Q: A lone tryptophan sits in a loop of the target, the Obg domain of the GTPase Obg from Treponema denticola. How does the starting minibinder meet it?

The target is: VKFADESKIRVSSGKGGNGCIAFRREKYVPMGGPSGGDGGRGGDLIFEIRRNMRTLVHLRHKRVYKAKNGGGGEGSQRFGKKGDDCIIPLPPGCVIKDPETGKTILDFGDAEEGRFVFLKGGNGGWGNCHFKTSTNQAPKTALPGQEGETREIIVELNII

The starting binder is: QDLDEKRVSIKSFVKFMTENIDDLTETMKEYLKIMKDRGDGKMTYKSAKIIMKSFFENLGKDGEWKPFLEKFLKQQ

In silico complex, binder last:
């Protein structure tokens, strides 16, 4: 078949940003309370079905797709920015398969336009503000962002 | 050799932390729940180490995180 085309691509969602350890600097106070903000959420890996697309030629030119990582938390309780999503446009009628098993993961055969999250971005990590207690007014604990996901997939377009 | 890039299940990590740390604070339990609720995926060994170290330091048990990590890895 001339256009029983398929493309193997690697796709990734973004990592969440790390939480921040920071403290307020206040007049007359030697050690201020915690002010570290949380990291931002990593970006999602998204398929967008577009009826006016007919081919997978864009997947021949670019075979690695990665959403952006979330930004790190900052002082003054500022959250890291959310990482940008990675949007992969696809024509209707695509089937997403696992390259190792050949098993269908997603079937876009009924092809309404829309966005479909395939890989969720990682949660942002917690800044030290979360760890304040009555007995620990200046915590030095912050947590890392959650990793994103990475998969290899086959995208098939059946246009016979 | 570069164990820090090795991946482990988030679900397995959260289960292990919950079952093997008797004095988890409510804050720590909340964080672990958020990890589990949003992630079916994997995390790096580096991230697991950092979280374990941070929790044990927060509990005043700084020297205990390494044997704890080794126990986790044996079960993987």
């Amino acid at each position: 078949v001339k256009f029983a085309d398929e493309s193997k691509i690697r796709v990734s969602s973004g990592k969440g940003g790390n939480g921040c350890i920071a403290f307020r600097r206040e007049k007359y106070v030697p050690m201020g309370g915690p002010s570290g903000g949380d990291g931002g959420r990593g970006g999602d890996l998204i398929f967008e079905i577009r009826r006016n697309m007919r081919t997978l030629v864009h997947l021949r030119h670019k075979r690695v797709y990665k959403a952006k990582n979330g930004g790190g938390g900052e002082g003054s309780q500022r959250f890291g920015k959310k990482g940008d999503d990675c949007i992969i446009p696809l024509p209707p009628g695509c089937v997403i398969k696992d390259p190792e098993t050949g098993k269908t993961i997603l079937d876009f055969g009924d092809a309404e336009e829309g966005r479909f999250v395939f890989l969720k971005g990682g949660n942002g990590g917690w800044g030290n503000c979360h760890f304040k207690t009555s007995t620990n007014q200046a915590p030095k604990t912050a947590l890392p962002g959650q990793e994103g996901e990475t998969r290899e997939i086959i995208v098939e377009l059946n246009i016979i | 050799q570069d164990l820090d890039e090795k991946r482990v299940s988030i679900k397995s990590f959260v289960k292990f932390m919950t079952e093997n740390i008797d004095d988890l604070t409510e804050t720590m339990k909340e964080y672990l729940k958020i990890m589990k609720d949003r992630g079916d995926g994997k995390m790096t060994y580096k991230s697991a180490k950092i979280i374990m170290k941070s929790f044990f330091e927060n509990l005043g048990k700084d020297g205990e995180w390494k044997p704890f990590l080794e126990k986790f890895l044996k079960q993987q």

A: Every structure and binding verdict here is computed, not measured. Binder helix 2 rests against that tryptophan, Trp126, through Thr27, Glu30, Tyr31 and Ile34. Helix 3 covers the target's Leu143 and Pro144, and binder Thr44 and Ser47 hydrogen-bond to Glu147. Swaps are always in the binder, and residues numbered above 100 are always the target's.

Q: Is predicted binding worse or better with D40S?

A: Neither, so the parent sequence, the best design so far, stays. Loop residue Asp40 has no stable target contact. Serine leans on Glu149, but binder Tyr31 loses its hydrogen bond to the Pro144 backbone.

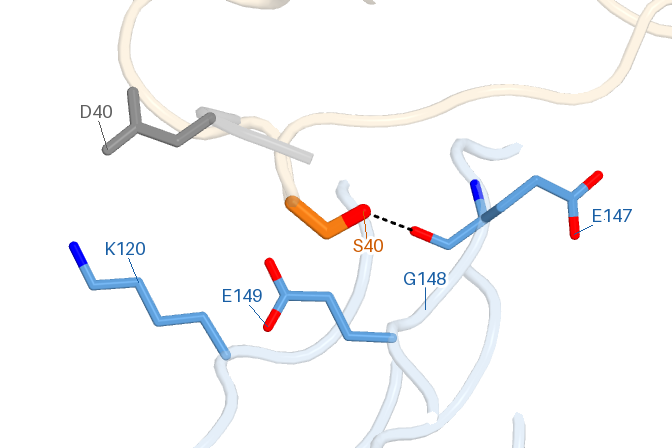
D40S near Glu147 and Glu149, with the old side chain overlaid in gray, the new one orange and target residues blue. In every panel, a dashed line is a polar contact in that particular model; the text counts only contacts that most of the models share.

Q: With E30W and N58Y, is binding tightened or loosened?

A: Greatly loosened, by the prediction. In the parent sequence, Glu30 touches Trp126 and helix 3's Asn58 hydrogen-bonds to Thr141. The variant cannot be placed reliably, so its contacts offer no explanation.

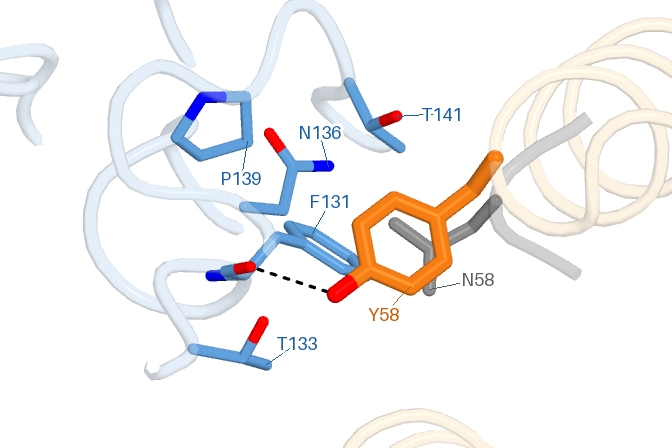
N58Y near Phe131, Asn136 and Thr141.

Q: Tell me whether I10V affects binding.

A: It isn't predicted to. Either side chain only grazes Gln146 from helix 1, and the parent sequence stands.

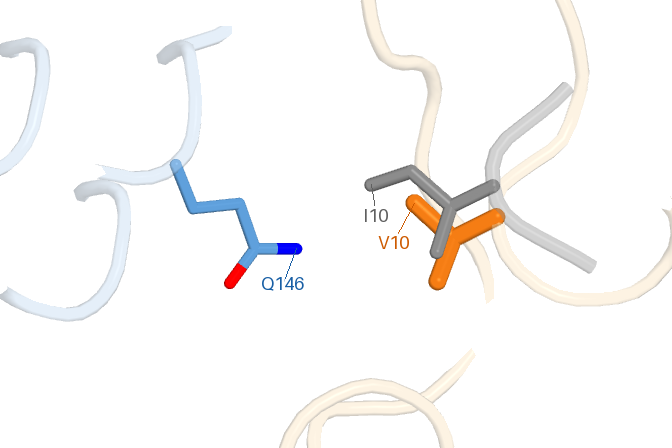
I10V beside Gln146.

Q: Consider I34H. Does it raise, lower or preserve binding?

A: It lowers predicted binding. Ile34 lies against Trp126, whereas histidine meets Asn123 and hydrogen-bonds to it through the binder backbone. That polar contact may be poor compensation for a nonpolar one.

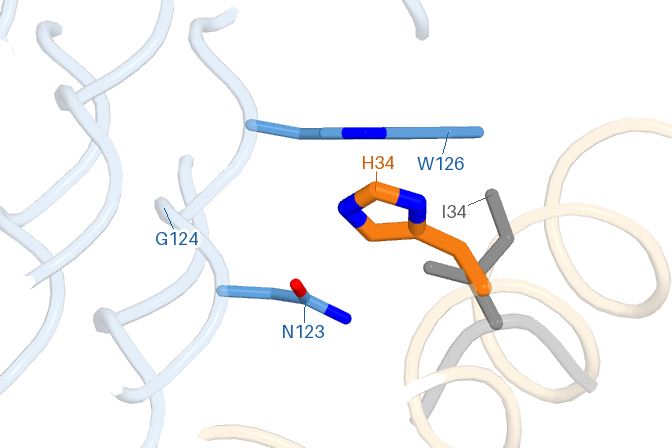
I34H near Asn123 and Trp126.

Q: Should I expect M35Q, R38T and D40S to boost binding?

A: Yes, a boost is predicted, and this becomes the parent sequence. In helix 2, Met35 only brushes Gln146, while glutamine hydrogen-bonds to it. In the following loop, Thr38 removes a positive charge near the target's Arg41 and bonds to Asn123 and Gln146. Ser40 bonds to Gln146 and the backbones of Gly121 and Glu147.

Elsewhere, binder Arg7 gains a salt bridge and Lys42 a backbone pairing with Glu147, though Ile34 leaves Trp126 and Tyr31 and Thr44 lose hydrogen bonds. Neutral polar groups plausibly suit the exposed backbone of these target loops. D40S alone makes little difference, and no single swap can take the credit.

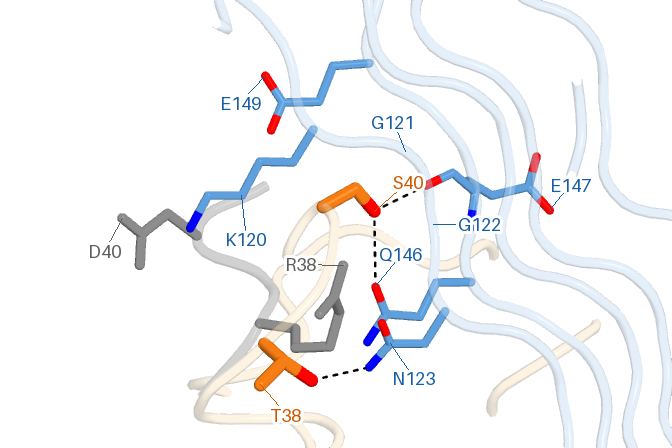
R38T and D40S near Gly121, Asn123, Gln146 and Glu147.

Q: True or false: the variant with T27A and N58F binds less tightly than the parent sequence.

A: True, far less tightly in the prediction. Position 27 touches Phe131 either way, and Phe58 settles against Phe131 and Asn136, which asparagine only skims. However, the Arg7 salt bridge goes, as do backbone bonds from Gln35 and Thr38 to Gln146. Those losses may outweigh the gains, which include hydrogen bonds to Glu147.

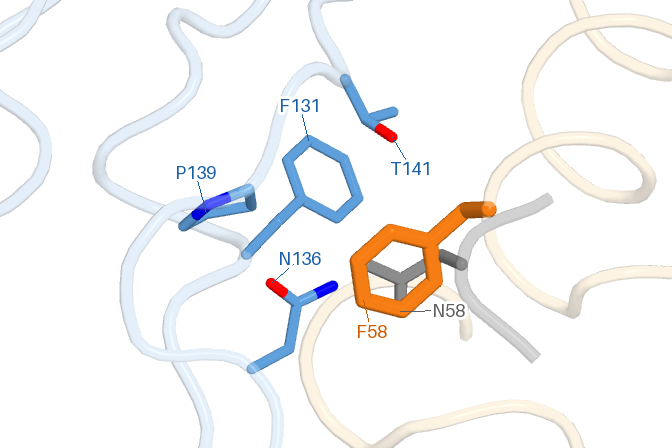
N58F near Phe131, Asn136 and Thr141.

Q: Is binding worse or better with R7L and S54A?

A: Better, as modelled, and both carry forward. In strand 1, Leu7 still lies against Glu147 but gives up arginine's salt bridge and its bond to the Gly148 backbone. In helix 3, Ala54 rests on Thr141, which serine hardly reaches, while Thr27 leaves Phe131. Alanine's preference for helices may help, but this step doesn't separate the swaps.

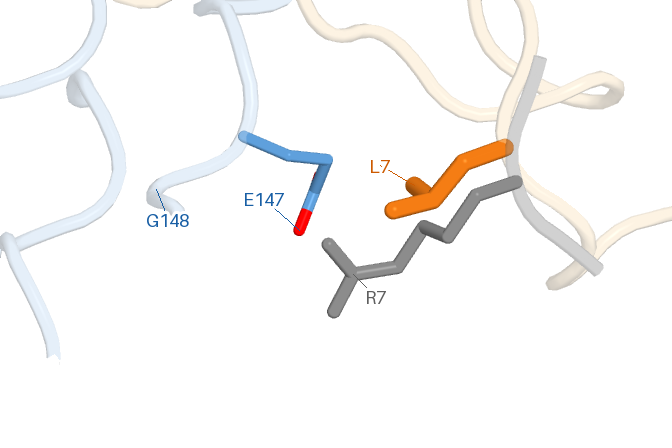
R7L beside Glu147 and Gly148.

Q: With S47W and E57H, is binding tightened or loosened?

A: Sharply loosened, by the look of the prediction. In helix 3, Ser47 sits against Pro144 and Glu57 grazes Thr141. No trustworthy arrangement emerges for the variant, so crowding by the bulky tryptophan is only a guess.

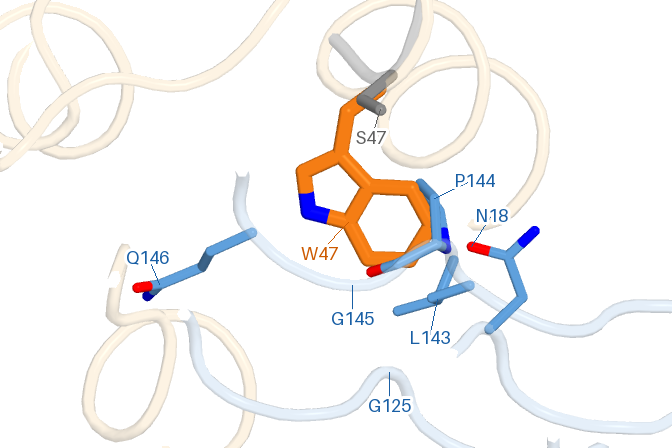
S47W laid onto the parent sequence's pose, near Leu143, Pro144 and Gln146.

Q: Tell me whether I34V, S40R and I50V affect binding.

A: They seem to: predicted binding weakens. The valines keep much the same contacts, faint at 34 and with Pro144 at 50. Arg40 reaches the Lys120 and Gly148 backbones but lacks serine's backbone pairing with Gly121. Binder Leu7, Ile10 and Gln35 also lose contacts, so the long side chain may disturb the fit.

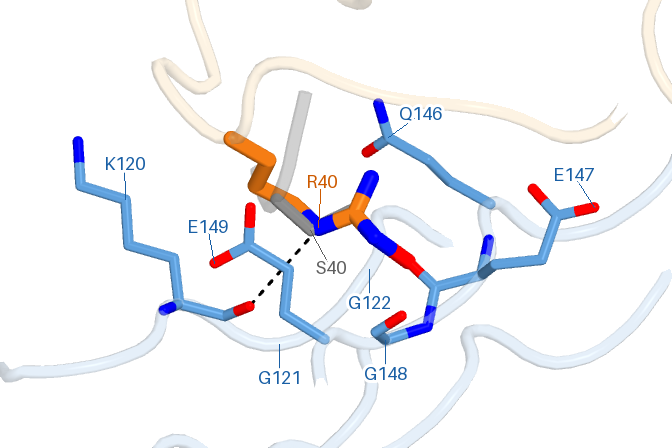
S40R near Lys120, Gly121, Gln146 and Gly148.

Q: Consider S47V with N58V. Does the pair raise, lower or preserve binding?

A: It lowers predicted binding greatly. Both positions keep their partners, Pro144 and Phe131. Helix 2 gains contacts, while Leu7 leaves Glu147, Ile10 leaves Gln146 and Thr38 loses its bond to Asn123. Valine's branched shape may shift how helix 3 sits.

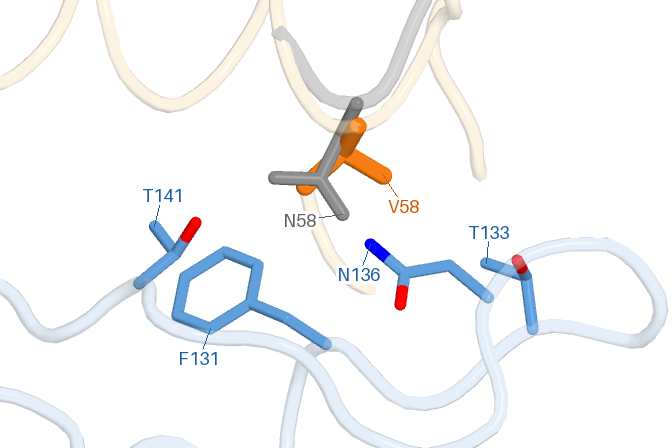
N58V near Phe131, Thr133 and Asn136.

Q: Should I expect I51T to boost binding?

A: Yes, a boost is expected, and the swap joins the parent sequence. Ile51 in helix 3 touches Leu143 and Pro144, while threonine keeps only Leu143. Binder Ala54 and Phe55 now meet Phe131, and Asn58 bonds to its backbone, although Thr38 loses its backbone bond to Gln146. The smaller side chain perhaps lets the helix settle toward Phe131.

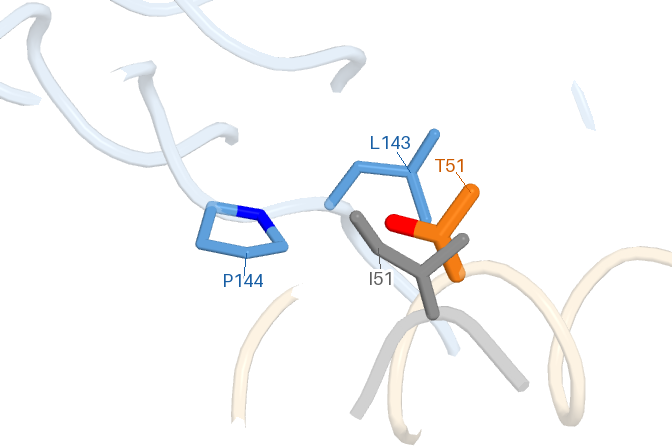
I51T beside Leu143 and Pro144.

Q: True or false: adding E5G, L24M and D62E makes binding less tight.

A: True, according to the prediction. None of these loop positions holds on to the target before or after, so the contacts don't explain it.

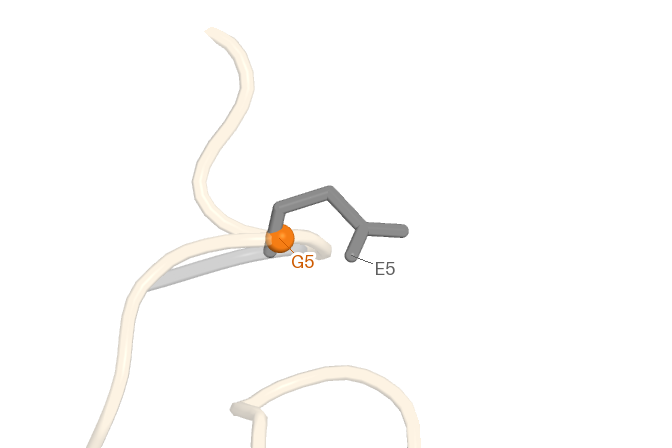
E5G, with no target residue close enough to draw.

Q: Is binding worse or better with L24M, E26P and N58F?

A: Worse, as computed. Positions 24 and 26 make no lasting target contact, though proline could strain helix 2. Phe58 touches Phe131 and Thr133, but its ring cannot make asparagine's hydrogen bond to the Phe131 backbone. Binder Phe55 also slips off Phe131.

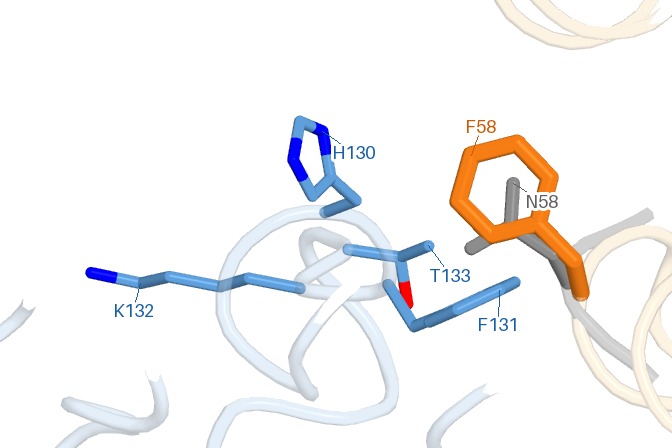
N58F near Phe131 and Thr133.

Q: With I10V, I34F and N58E, is binding tightened or loosened?

A: Loosened, the modelling suggests. Val10 keeps Gln146, and Phe34 rests more fully on Asn123 than isoleucine does. Glu58 still touches Phe131 but loses the bond to its backbone, perhaps because glutamate's side chain has no hydrogen to donate. Phe55 again loses Phe131.

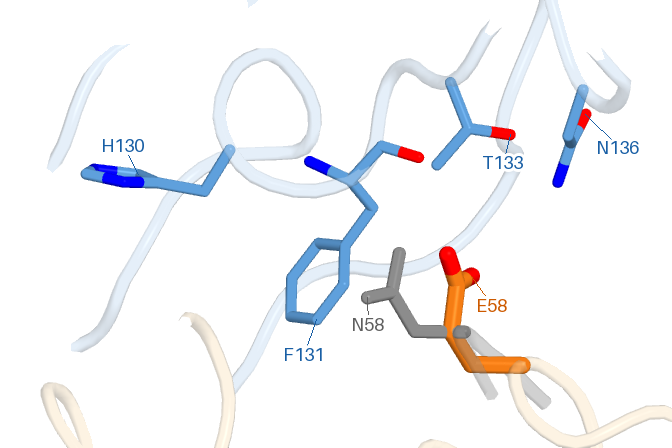
N58E near His130, Phe131 and Thr133.

Q: Tell me whether I10V with P67A affects binding.

A: It doesn't appear to in the prediction, so the parent sequence stays. Val10 meets Gln146 as isoleucine does, and position 67 in helix 4 stays out of the interface. New hydrogen bonds to Asn123 and Gly124 elsewhere bring no evident benefit.

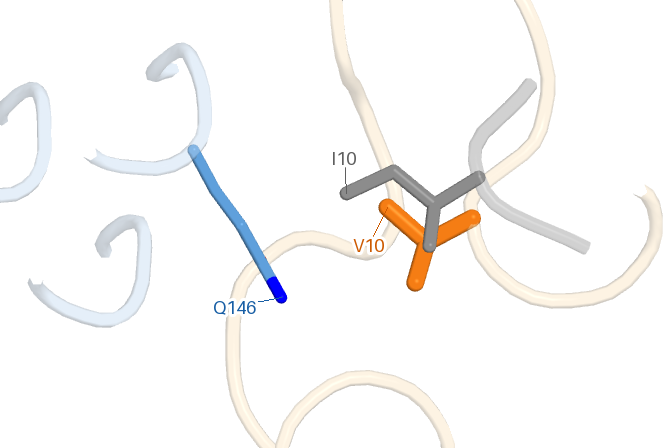
I10V next to Gln146.

Q: Consider N58F with W65A. Does this step raise, lower or preserve binding?

A: It lowers predicted binding steeply. Position 58 loses its hold on Phe131 altogether, and binder Gly41 loses a backbone bond to Gln146. Position 65 in helix 4 has no stable target contact either way, but its tryptophan may support the binder's own fold.

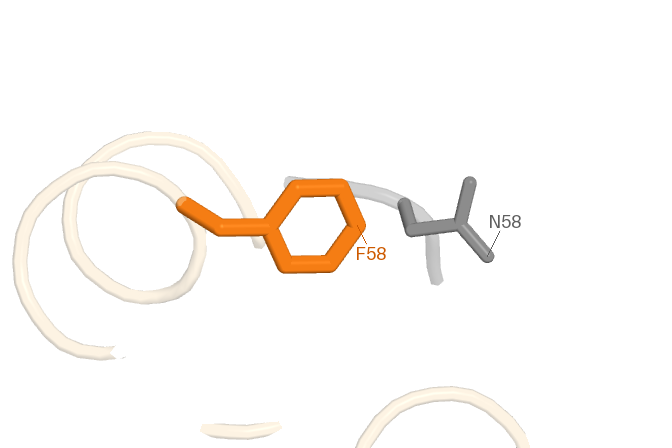
N58F with the old binder overlaid on the new pose and no target residue close enough to draw.

Q: Which design comes out best overall?

A: The one carrying R7L, M35Q, R38T, D40S, I51T and S54A. It is predicted to bind far better than the start, with a confidently modelled interface.

Its sequence is: QDLDEKLVSIKSFVKFMTENIDDLTETMKEYLKIQKDTGSGKMTYKSAKITMKAFFENLGKDGEWKPFLEKFLKQQ

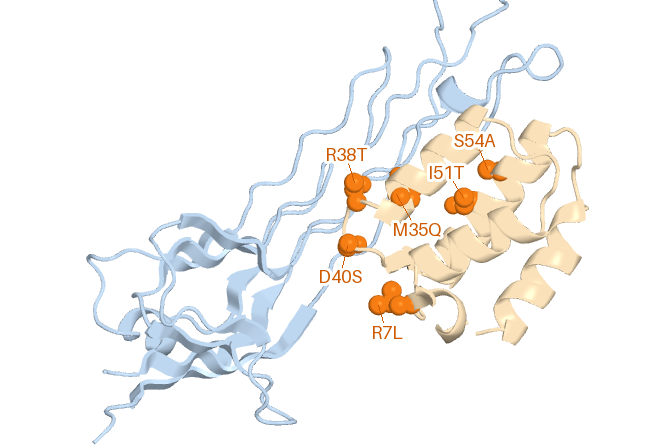
The final complex, with the target pale blue, the binder pale orange and the changed side chains as orange spheres.

Q: So what does this target want from a binder?

A: The predictions favor neutral hydrogen-bonding residues at binder positions 35, 38 and 40. Together with the backbone of binder Gly41 and Lys42, they engage the target's Gly121, Asn123, Gln146 and Glu147. Nonpolar Leu7 and Ile10 flank them, and valine serves equally at 10.

Against the target's nonpolar surface, they favor Thr27, Tyr31 and Phe55 on Trp126, Ser47 and Ile50 on Pro144, and a compact Thr51 on Leu143, the only improvement isolated to one swap. Ala54 and Phe55 cover Phe131, while Asn58 supplies an amide for its backbone.

They disfavor histidine at 34. Every step that replaces Asn58, enlarges Ser47 or puts arginine at 40 also fares worse, so those swaps look best avoided, although each comes with others that may share the blame.